# Side-chain swaps in a minibinder against a HicB family protein

A helical surface rich in leucine, valine and alanine offers few hydrogen-bonding side chains, so a binder must match it largely by shape while accommodating the asparagines and charged residues nearby. This was the problem posed by a HicB family protein from Methylobacteriaceae, of which the sequence below may be a single domain.

Target sequence: MTLIGRSYVNQQENHSTPSTTLSPDIVDVGRRPSLELRFVVRISRNLGHAIGAAARRDGVTAGAWVRRVLLERLDLHSNLDARSGRPVFLPAEEVAELAAAVRELASVNNAIATADTAAAKAGLDRTRHHLIPVLMRQSRR

Starting binder, 80 residues in three helices: SEEEARREREELYRLADLFERGPELVDKADLLREMVDRARVFEEAVRAGDEDAIEAARAKARSFREVVREELRRWRRLAR

A model of the two together, with the target as the first chain:
């Protein structure tokens, strides 16, 4: 286990007087993540996999997911902790195709609401057309 | 054709499975599966002439509109 030791050196509250650790200066100073402390916890493989799956579901890194859970459990607010970490990016073209696919799924839902079978089938076909290029690109690692 | 529609739905289910494995695509896999399943149930009801099942599918689609609308808003923000 290793703390990021420089965190202790940077603190003006040397003996961890707890009342000074919630400085507003930590609140989101833009897009630069600057986390000073490293805390290491060993976990089981199964827990690690569950954290990874939950983070992927939420579109964030595992670290960001864990920090969000901790903030919630501790009833704390910290944009720095909640937003730090490498964002998950898709190329703009893939985001556009996925947005188009969702738009086509909305069209399918409306076709069902109006009992239009041909429109529902056509909308699913257009959805598939938008998704295949994204998946082919993803599978090419 | 009925056989073609079935194959297309099966392909969409396979695509959703692949989406689930992508870290940034998992939430979209759930939406895709839900819509394919709703379309399947509707098409089966139409084929069977089951008017009660047709109306049930329509009612579910009406109540689901807001969920889909919220997903569209999320995707529009991401596409900018």
């Amino acid at each position: 286990m290793t703390l990021i030791g420089r965190s202790y050196v940077n603190q003006q509250e040397n003996h961890s007087t707890p009342s000074t650790t919630l400085s507003p200066d930590i609140v989101d100073v833009g897009r630069r993540p600057s986390l000073e402390l490293r805390f290491v916890v060993r976990i089981s493989r199964n827990l690690g996999h569950a954290i990874g799956a939950a983070a992927r579901r939420d579109g964030v890194t595992a670290g960001a997911w864990v920090r969000r859970v901790l903030l919630e459990r501790l009833d704390l607010h910290s944009n720095l902790d909640a937003r730090s970490g490498r964002p998950v990016f898709l190329p703009a073209e893939e985001v556009a195709e996925l947005a188009a696919a969702v738009r086509e799924l909305a069209s399918v839902n409306n076709a069902i609401a109006t009992a239009d079978t041909a429109a529902a089938k056509a909308g699913l076909d257009r959805t598939r057309h938008h998704l295949i290029p994204v998946l082919m690109r993803q599978s090419r690692r | 054709s009925e056989e073609e529609a079935r194959r297309e739905r099966e392909e969409l289910y396979r695509l959703a499975d692949l989406f689930e494995r992508g870290p940034e695509l998992v939430d979209k896999a759930d939406l895709l599966r839900e819509m394919v399943d709703r379309a399947r149930v509707f098409e089966e009801a139409v084929r069977a002439g089951d008017e009660d099942a047709i109306e049930a599918a329509r009612a579910k689609a009406r109540s689901f509109r807001e969920v889909v609308r919220e997903e569209l808003r999320r995707w529009r923000r991401l596409a900018r």

All structures and effects on binding described here were computed, and none was measured in a laboratory.

In the starting model, binder helix 1 lay against target Leu124, Arg128 and Leu135, helix 2 reached from target Val88 to Lys121, and helix 3 followed target Leu98 through Ala115. Each mutant was made from, and compared with, the incumbent, meaning the best design up to that point.

## p.Phe42Leu

Binder Phe42, in helix 2, rested against target Ile112, Ala115, Asp116 and Thr117, around a short loop between helices. With leucine in its place, predicted affinity rose sharply, and the mutant became the incumbent.

Leu42 kept these partners except Asp116. The binder repositioned, bringing its Val46 onto target Thr117, while its Ala39 and Glu43 left target Leu124 and Lys121, respectively. A smaller, branched side chain probably fitted this turn better than a rigid aromatic ring, while still covering the nonpolar surface.

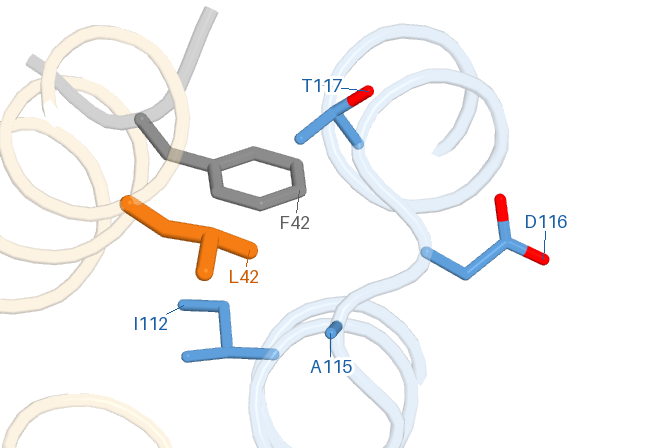
The p.Phe42Leu swap, with the old side chain in gray, the new one in orange, and target Ile112, Ala115, Asp116 and Thr117 in blue. These views use one predicted model apiece and draw its polar contacts as dashes; the description keeps to bonds found in a majority of the models.

## p.Arg65Thr

In helix 3, binder Arg65 formed a hydrogen bond to target Asn110. The threonine mutant was a poorer predicted binder and was set aside.

Thr65 bonded to target Asn109 instead, and the binder moved. Threonine's short reach may have made Asn110 inaccessible, and its lower preference for helices may have added to the cost.

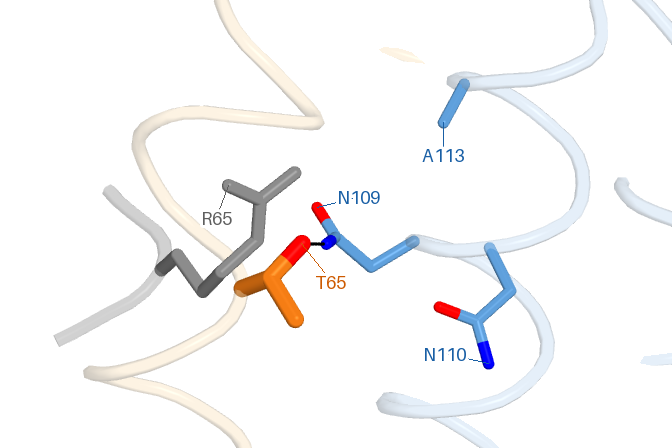
The p.Arg65Thr swap beside target Asn109, Asn110 and Ala113.

## p.Lys28Val

Binder Lys28, in helix 2, leaned on target Val102. Valine was favored by the calculation and was carried forward with Leu42.

Val28 only grazed target Val102, Leu105 and Leu131, but the binder resettled and its Val36 met target Leu124. The benefit plausibly came from removing a charge from a nonpolar neighborhood, where lysine would be costly to strip of water.

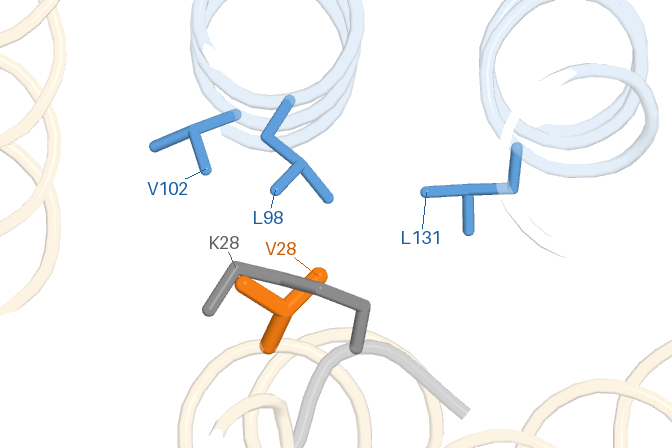
The p.Lys28Val swap among target Leu98, Val102 and Leu131.

## p.Glu70Leu

Binder Glu70, in helix 3, had no consistent partner on the target. Leucine left predicted affinity about level, and the incumbent stayed.

Leu70 found no partner either, so its nonpolar surface presumably went unused. A change in pose brought binder Phe64 against target Asn109 without evident benefit.

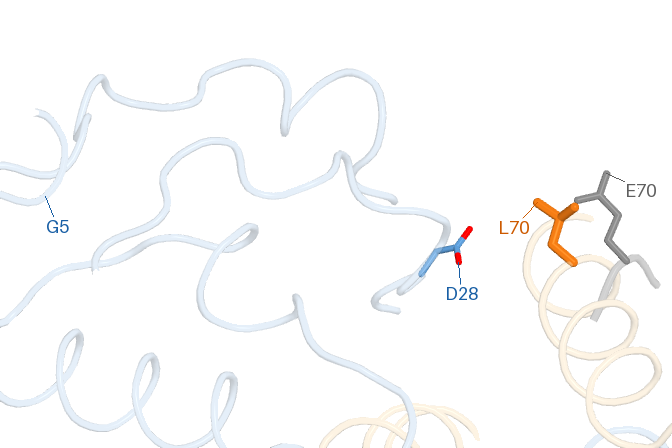
The p.Glu70Leu swap with target Gly5 and Asp28.

## p.Arg74Trp

Farther along helix 3, binder Arg74 brushed target Tyr8. The tryptophan mutant was comparable by the score and was not retained.

In an altered pose, Trp74 lay against target Arg83 and Val88. An indole ring can suit both arginine and aliphatic neighbors, and the contacts did not explain the lack of gain.

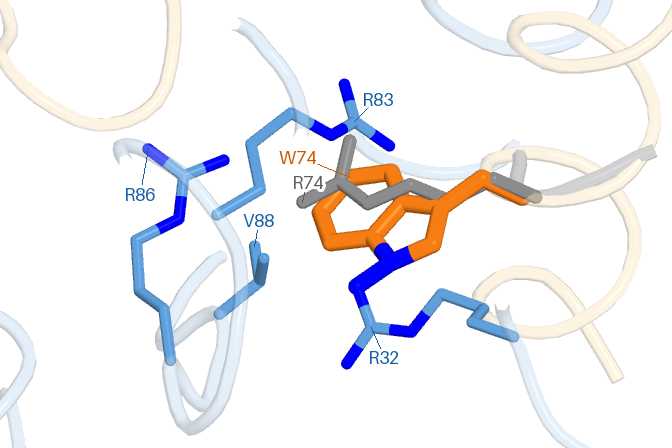
The p.Arg74Trp swap with target Arg32, Arg83, Arg86 and Val88, the old binder superposed on the new pose.

## p.Leu78Arg

Near the end of helix 3, binder Leu78 made glancing contact with target Val27, Asp28, Val29 and Val95. Arginine was expected neither to help nor to hurt, so leucine remained.

Arg78 skimmed only target Val95, while binder Glu24 and Trp75 gained contact with target Leu90. This peripheral position was probably exposed enough to tolerate a charge.

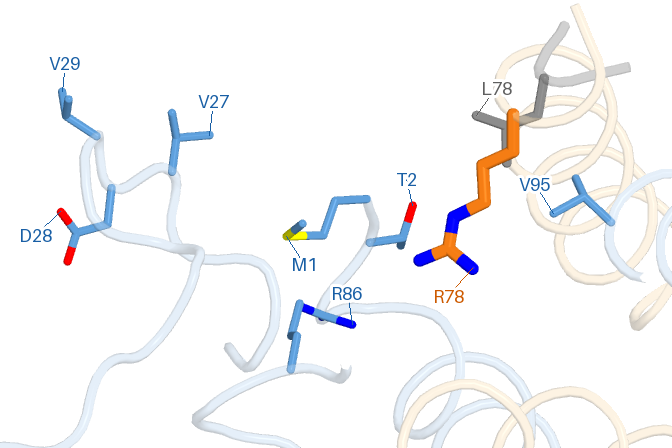
The p.Leu78Arg swap with target Met1, Thr2, Val27, Asp28, Val29, Arg86 and Val95.

## p.Glu70Arg

This swap reversed the charge of binder Glu70, which lacked any lasting contact with the target. The calculation showed no real preference, and the incumbent stood.

Arg70 was also unengaged, and neighboring binder Glu71 lost contact with target Val102. Since acidic, basic and nonpolar residues fared alike, position 70 appeared to contribute little.

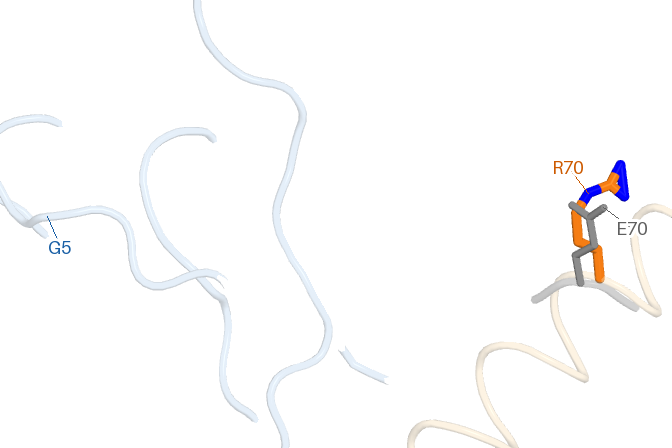
The p.Glu70Arg swap with target Gly5.

## p.Phe64Trp

Binder Phe64, in helix 3, lay just within reach of target Asn109. Enlarging it to tryptophan gave a similar predicted binder, which was not adopted.

Trp64 remained marginal to Asn109. Elsewhere, binder Arg38 formed a hydrogen bond to that asparagine, and binder Leu15 traded target Leu131 for Ile132. The larger ring apparently found no additional surface to cover.

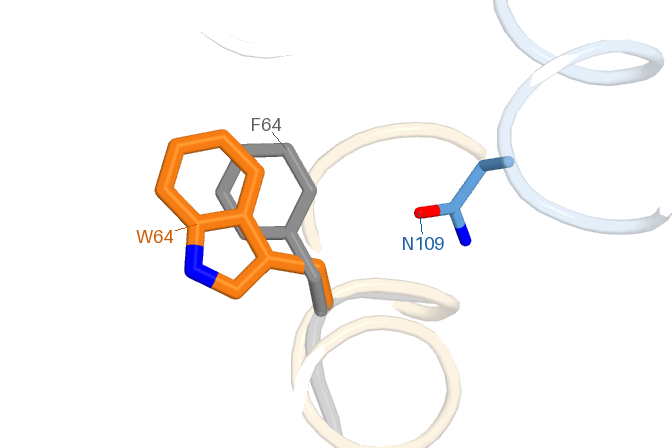
The p.Phe64Trp swap beside target Asn109, the old binder overlaid on the new pose.

## p.Glu71Leu

Binder Glu71, in helix 3, sat against target Val102. Predicted affinity hardly moved with leucine, and glutamate was kept.

The binder shifted, leaving Leu71 only lightly in touch with Val102. Leucine is chemically a natural partner for valine, but the geometry here seemed not to reward it.

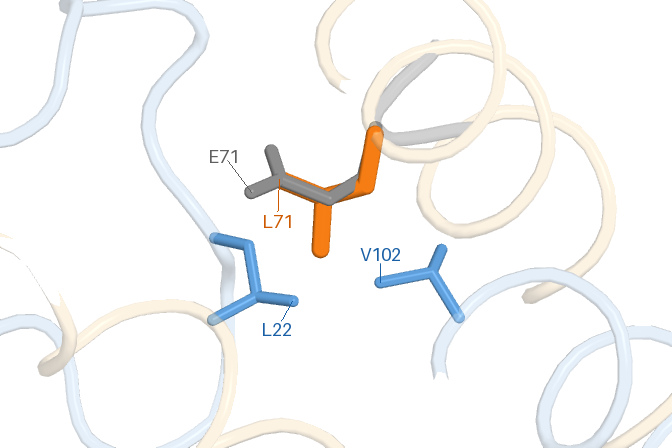
The p.Glu71Leu swap with target Leu22 and Val102, the old binder aligned to the new pose.

## p.Val68Ile

Binder Val68, in helix 3, contacted target Ala106 and Asn109. By the score, isoleucine was neither superior nor inferior, and the incumbent held.

Ile68 preserved those contacts and reached target Leu105 as the pose adjusted. The site seemed to have room for an extra carbon without requiring it.

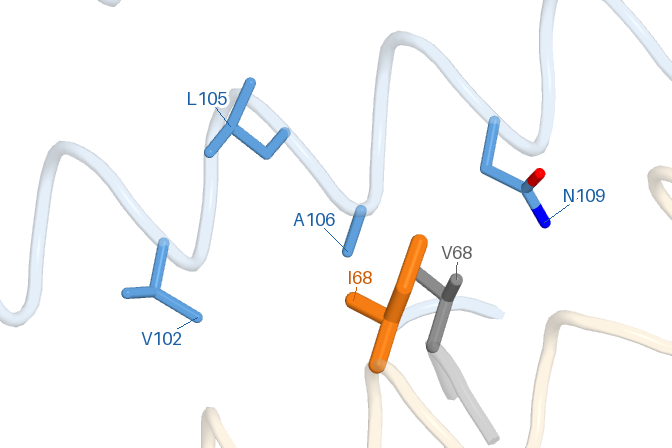
The p.Val68Ile swap among target Val102, Leu105, Ala106 and Asn109.

## p.Phe64Gln

Here a polar amide replaced the ring of binder Phe64, which had skirted target Asn109. The swap was neutral in the calculation and was not carried forward.

Amides can hydrogen-bond to each other, yet Gln64 merely brushed Asn109. Binder Arg38 made such a bond instead, as in the Trp64 mutant. The ring therefore looked dispensable.

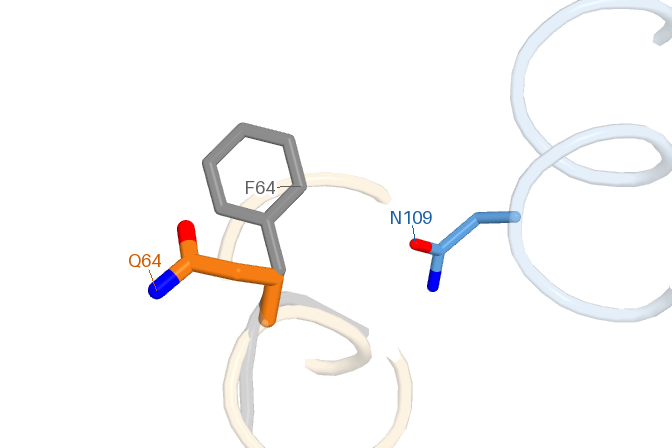
The p.Phe64Gln swap beside target Asn109.

## p.Phe64Tyr

Tyrosine added a hydroxyl to binder Phe64, at the fringe of target Asn109. Predicted affinity was essentially unchanged, and phenylalanine stayed.

Tyr64 made the same faint contact. Phenylalanine, tryptophan, glutamine and tyrosine were thus roughly interchangeable, probably because none engaged the target closely.

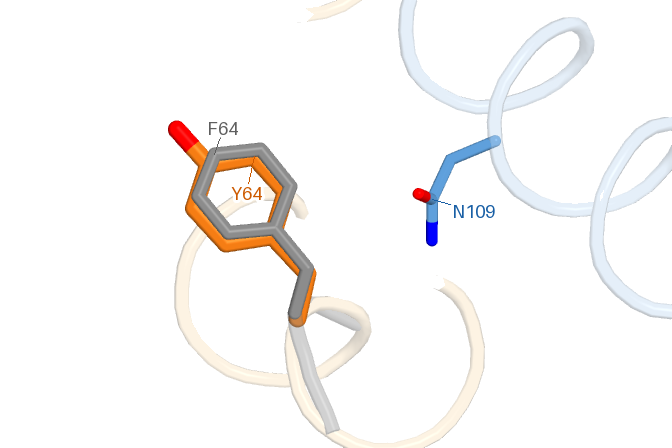
The p.Phe64Tyr swap beside target Asn109.

## p.Leu32Phe

In the incumbent, binder Leu32 of helix 2 nestled against target Leu105. Phenylalanine produced an about equally good predicted binder and was not taken up.

Phe32 spanned target Leu105, Leu124, Thr127 and Leu131, while binder Leu15 moved from target Leu131 to Ile132. The ring may have redistributed nonpolar packing without improving the overall fit.

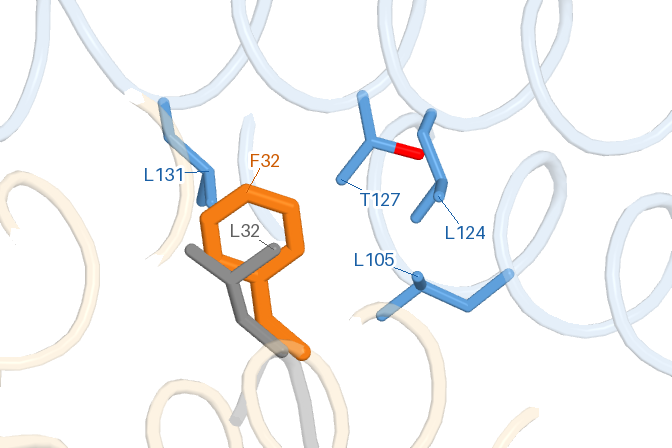
The p.Leu32Phe swap among target Leu105, Leu124, Thr127 and Leu131.

## p.Ala57Leu

Binder Ala57, in helix 3, had slight contact with target Ile112. Leucine was expected to make little difference, and alanine was retained.

Despite its length, Leu57 engaged Ile112 no more firmly, suggesting that the added bulk pointed past it. Binder Leu15 also lost contact with target Leu131.

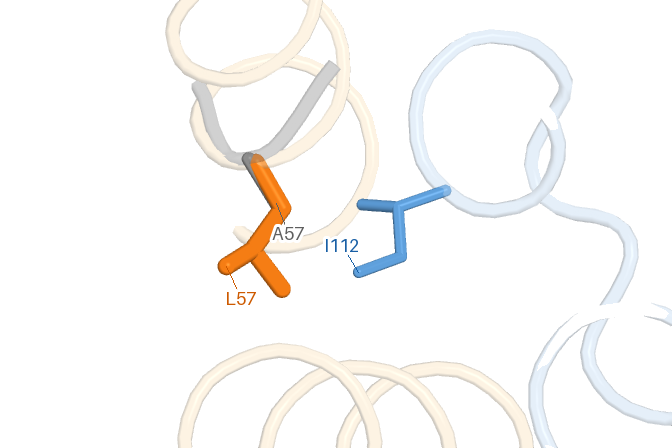
The p.Ala57Leu swap beside target Ile112.

## p.Arg73Tyr

Binder Arg73, in helix 3, made no persistent contact with the target. The tyrosine mutant roughly tied with the incumbent by the score and did not replace it.

Although the pose changed, Tyr73 stayed clear of the interface, which likely explained the indifference.

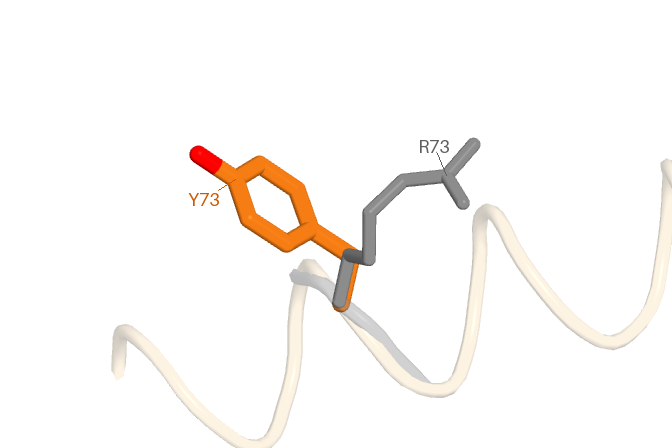
The p.Arg73Tyr swap, the old binder superposed on the new pose, with no target residue near enough to draw.

## p.Phe19Leu

Binder Phe19, in helix 1, pressed against target Leu98, Leu131, Val134 and Leu135. The leucine mutant was a better predicted binder and became the incumbent.

Leu19 retained only target Leu131 and Leu135. As the binder reseated, its Val28 closed onto target Val102 and its Trp75 reached target Leu90, while its Leu15 left target Leu131. Removing the ring may have let the other helices settle more comfortably, outweighing the local losses.

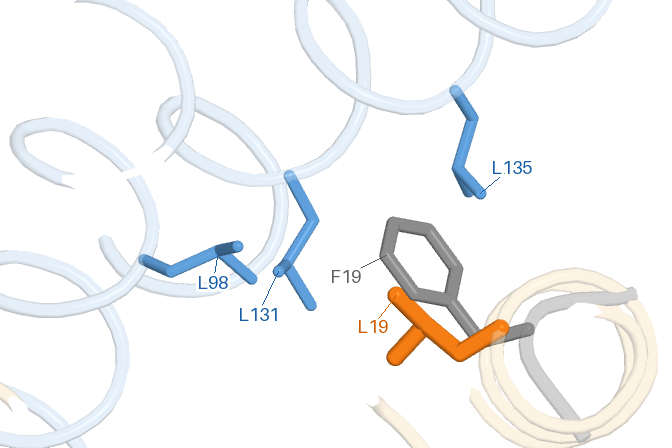
The p.Phe19Leu swap with target Leu98, Leu131 and Leu135, the old binder overlaid on the new pose.

## p.Phe19Leu + p.Lys28Val + p.Phe42Leu

The best design overall combined these three swaps. It was far superior to the start by the score, and its interface was predicted with confidence.

Final sequence: SEEEARREREELYRLADLLERGPELVDVADLLREMVDRARVLEEAVRAGDEDAIEAARAKARSFREVVREELRRWRRLAR

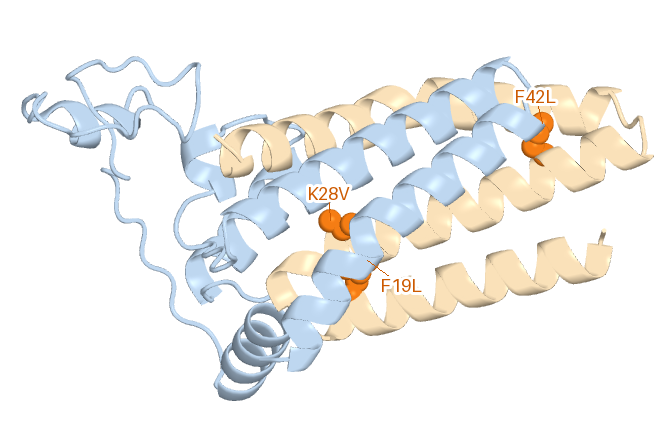
The whole final complex, with the target in pale blue, the binder in pale orange and the side chains that differ from the start as orange spheres.

## What the predictions favored against this target

The predictions favored a largely aliphatic binding face. Leucine was preferred to phenylalanine at binder position 42, facing target Ile112, Ala115 and Thr117, and at position 19, facing target Leu131 and Leu135. Position 28, near target Val102, was better served by small, uncharged valine than by lysine. At position 65, a long hydrogen-bond donor reaching target Asn110 was preferred to threonine.

Other residues supported the modelled interface but were never varied. Binder Leu12, Leu15 and Leu18 covered target Leu124, Arg128 and Leu135, and binder Leu31 and Met35 converged on target Leu105. Binder Arg58 bonded to the backbone of target Ala113, while binder Trp75 spread over the nonpolar patch from target Val88 to Val102. Binder positions 32 and 68, which were varied, accepted somewhat larger nonpolar side chains without benefit.

The calculations argued against phenylalanine at binder positions 19 and 42, lysine at 28, and shortening Arg65 to threonine. They gave no reward for the swaps tried at positions 57, 64, 70, 71, 73, 74 and 78, most of them peripheral. Predicted affinity appeared to depend more on well-fitted side chains along the nonpolar face than on touching more of the target.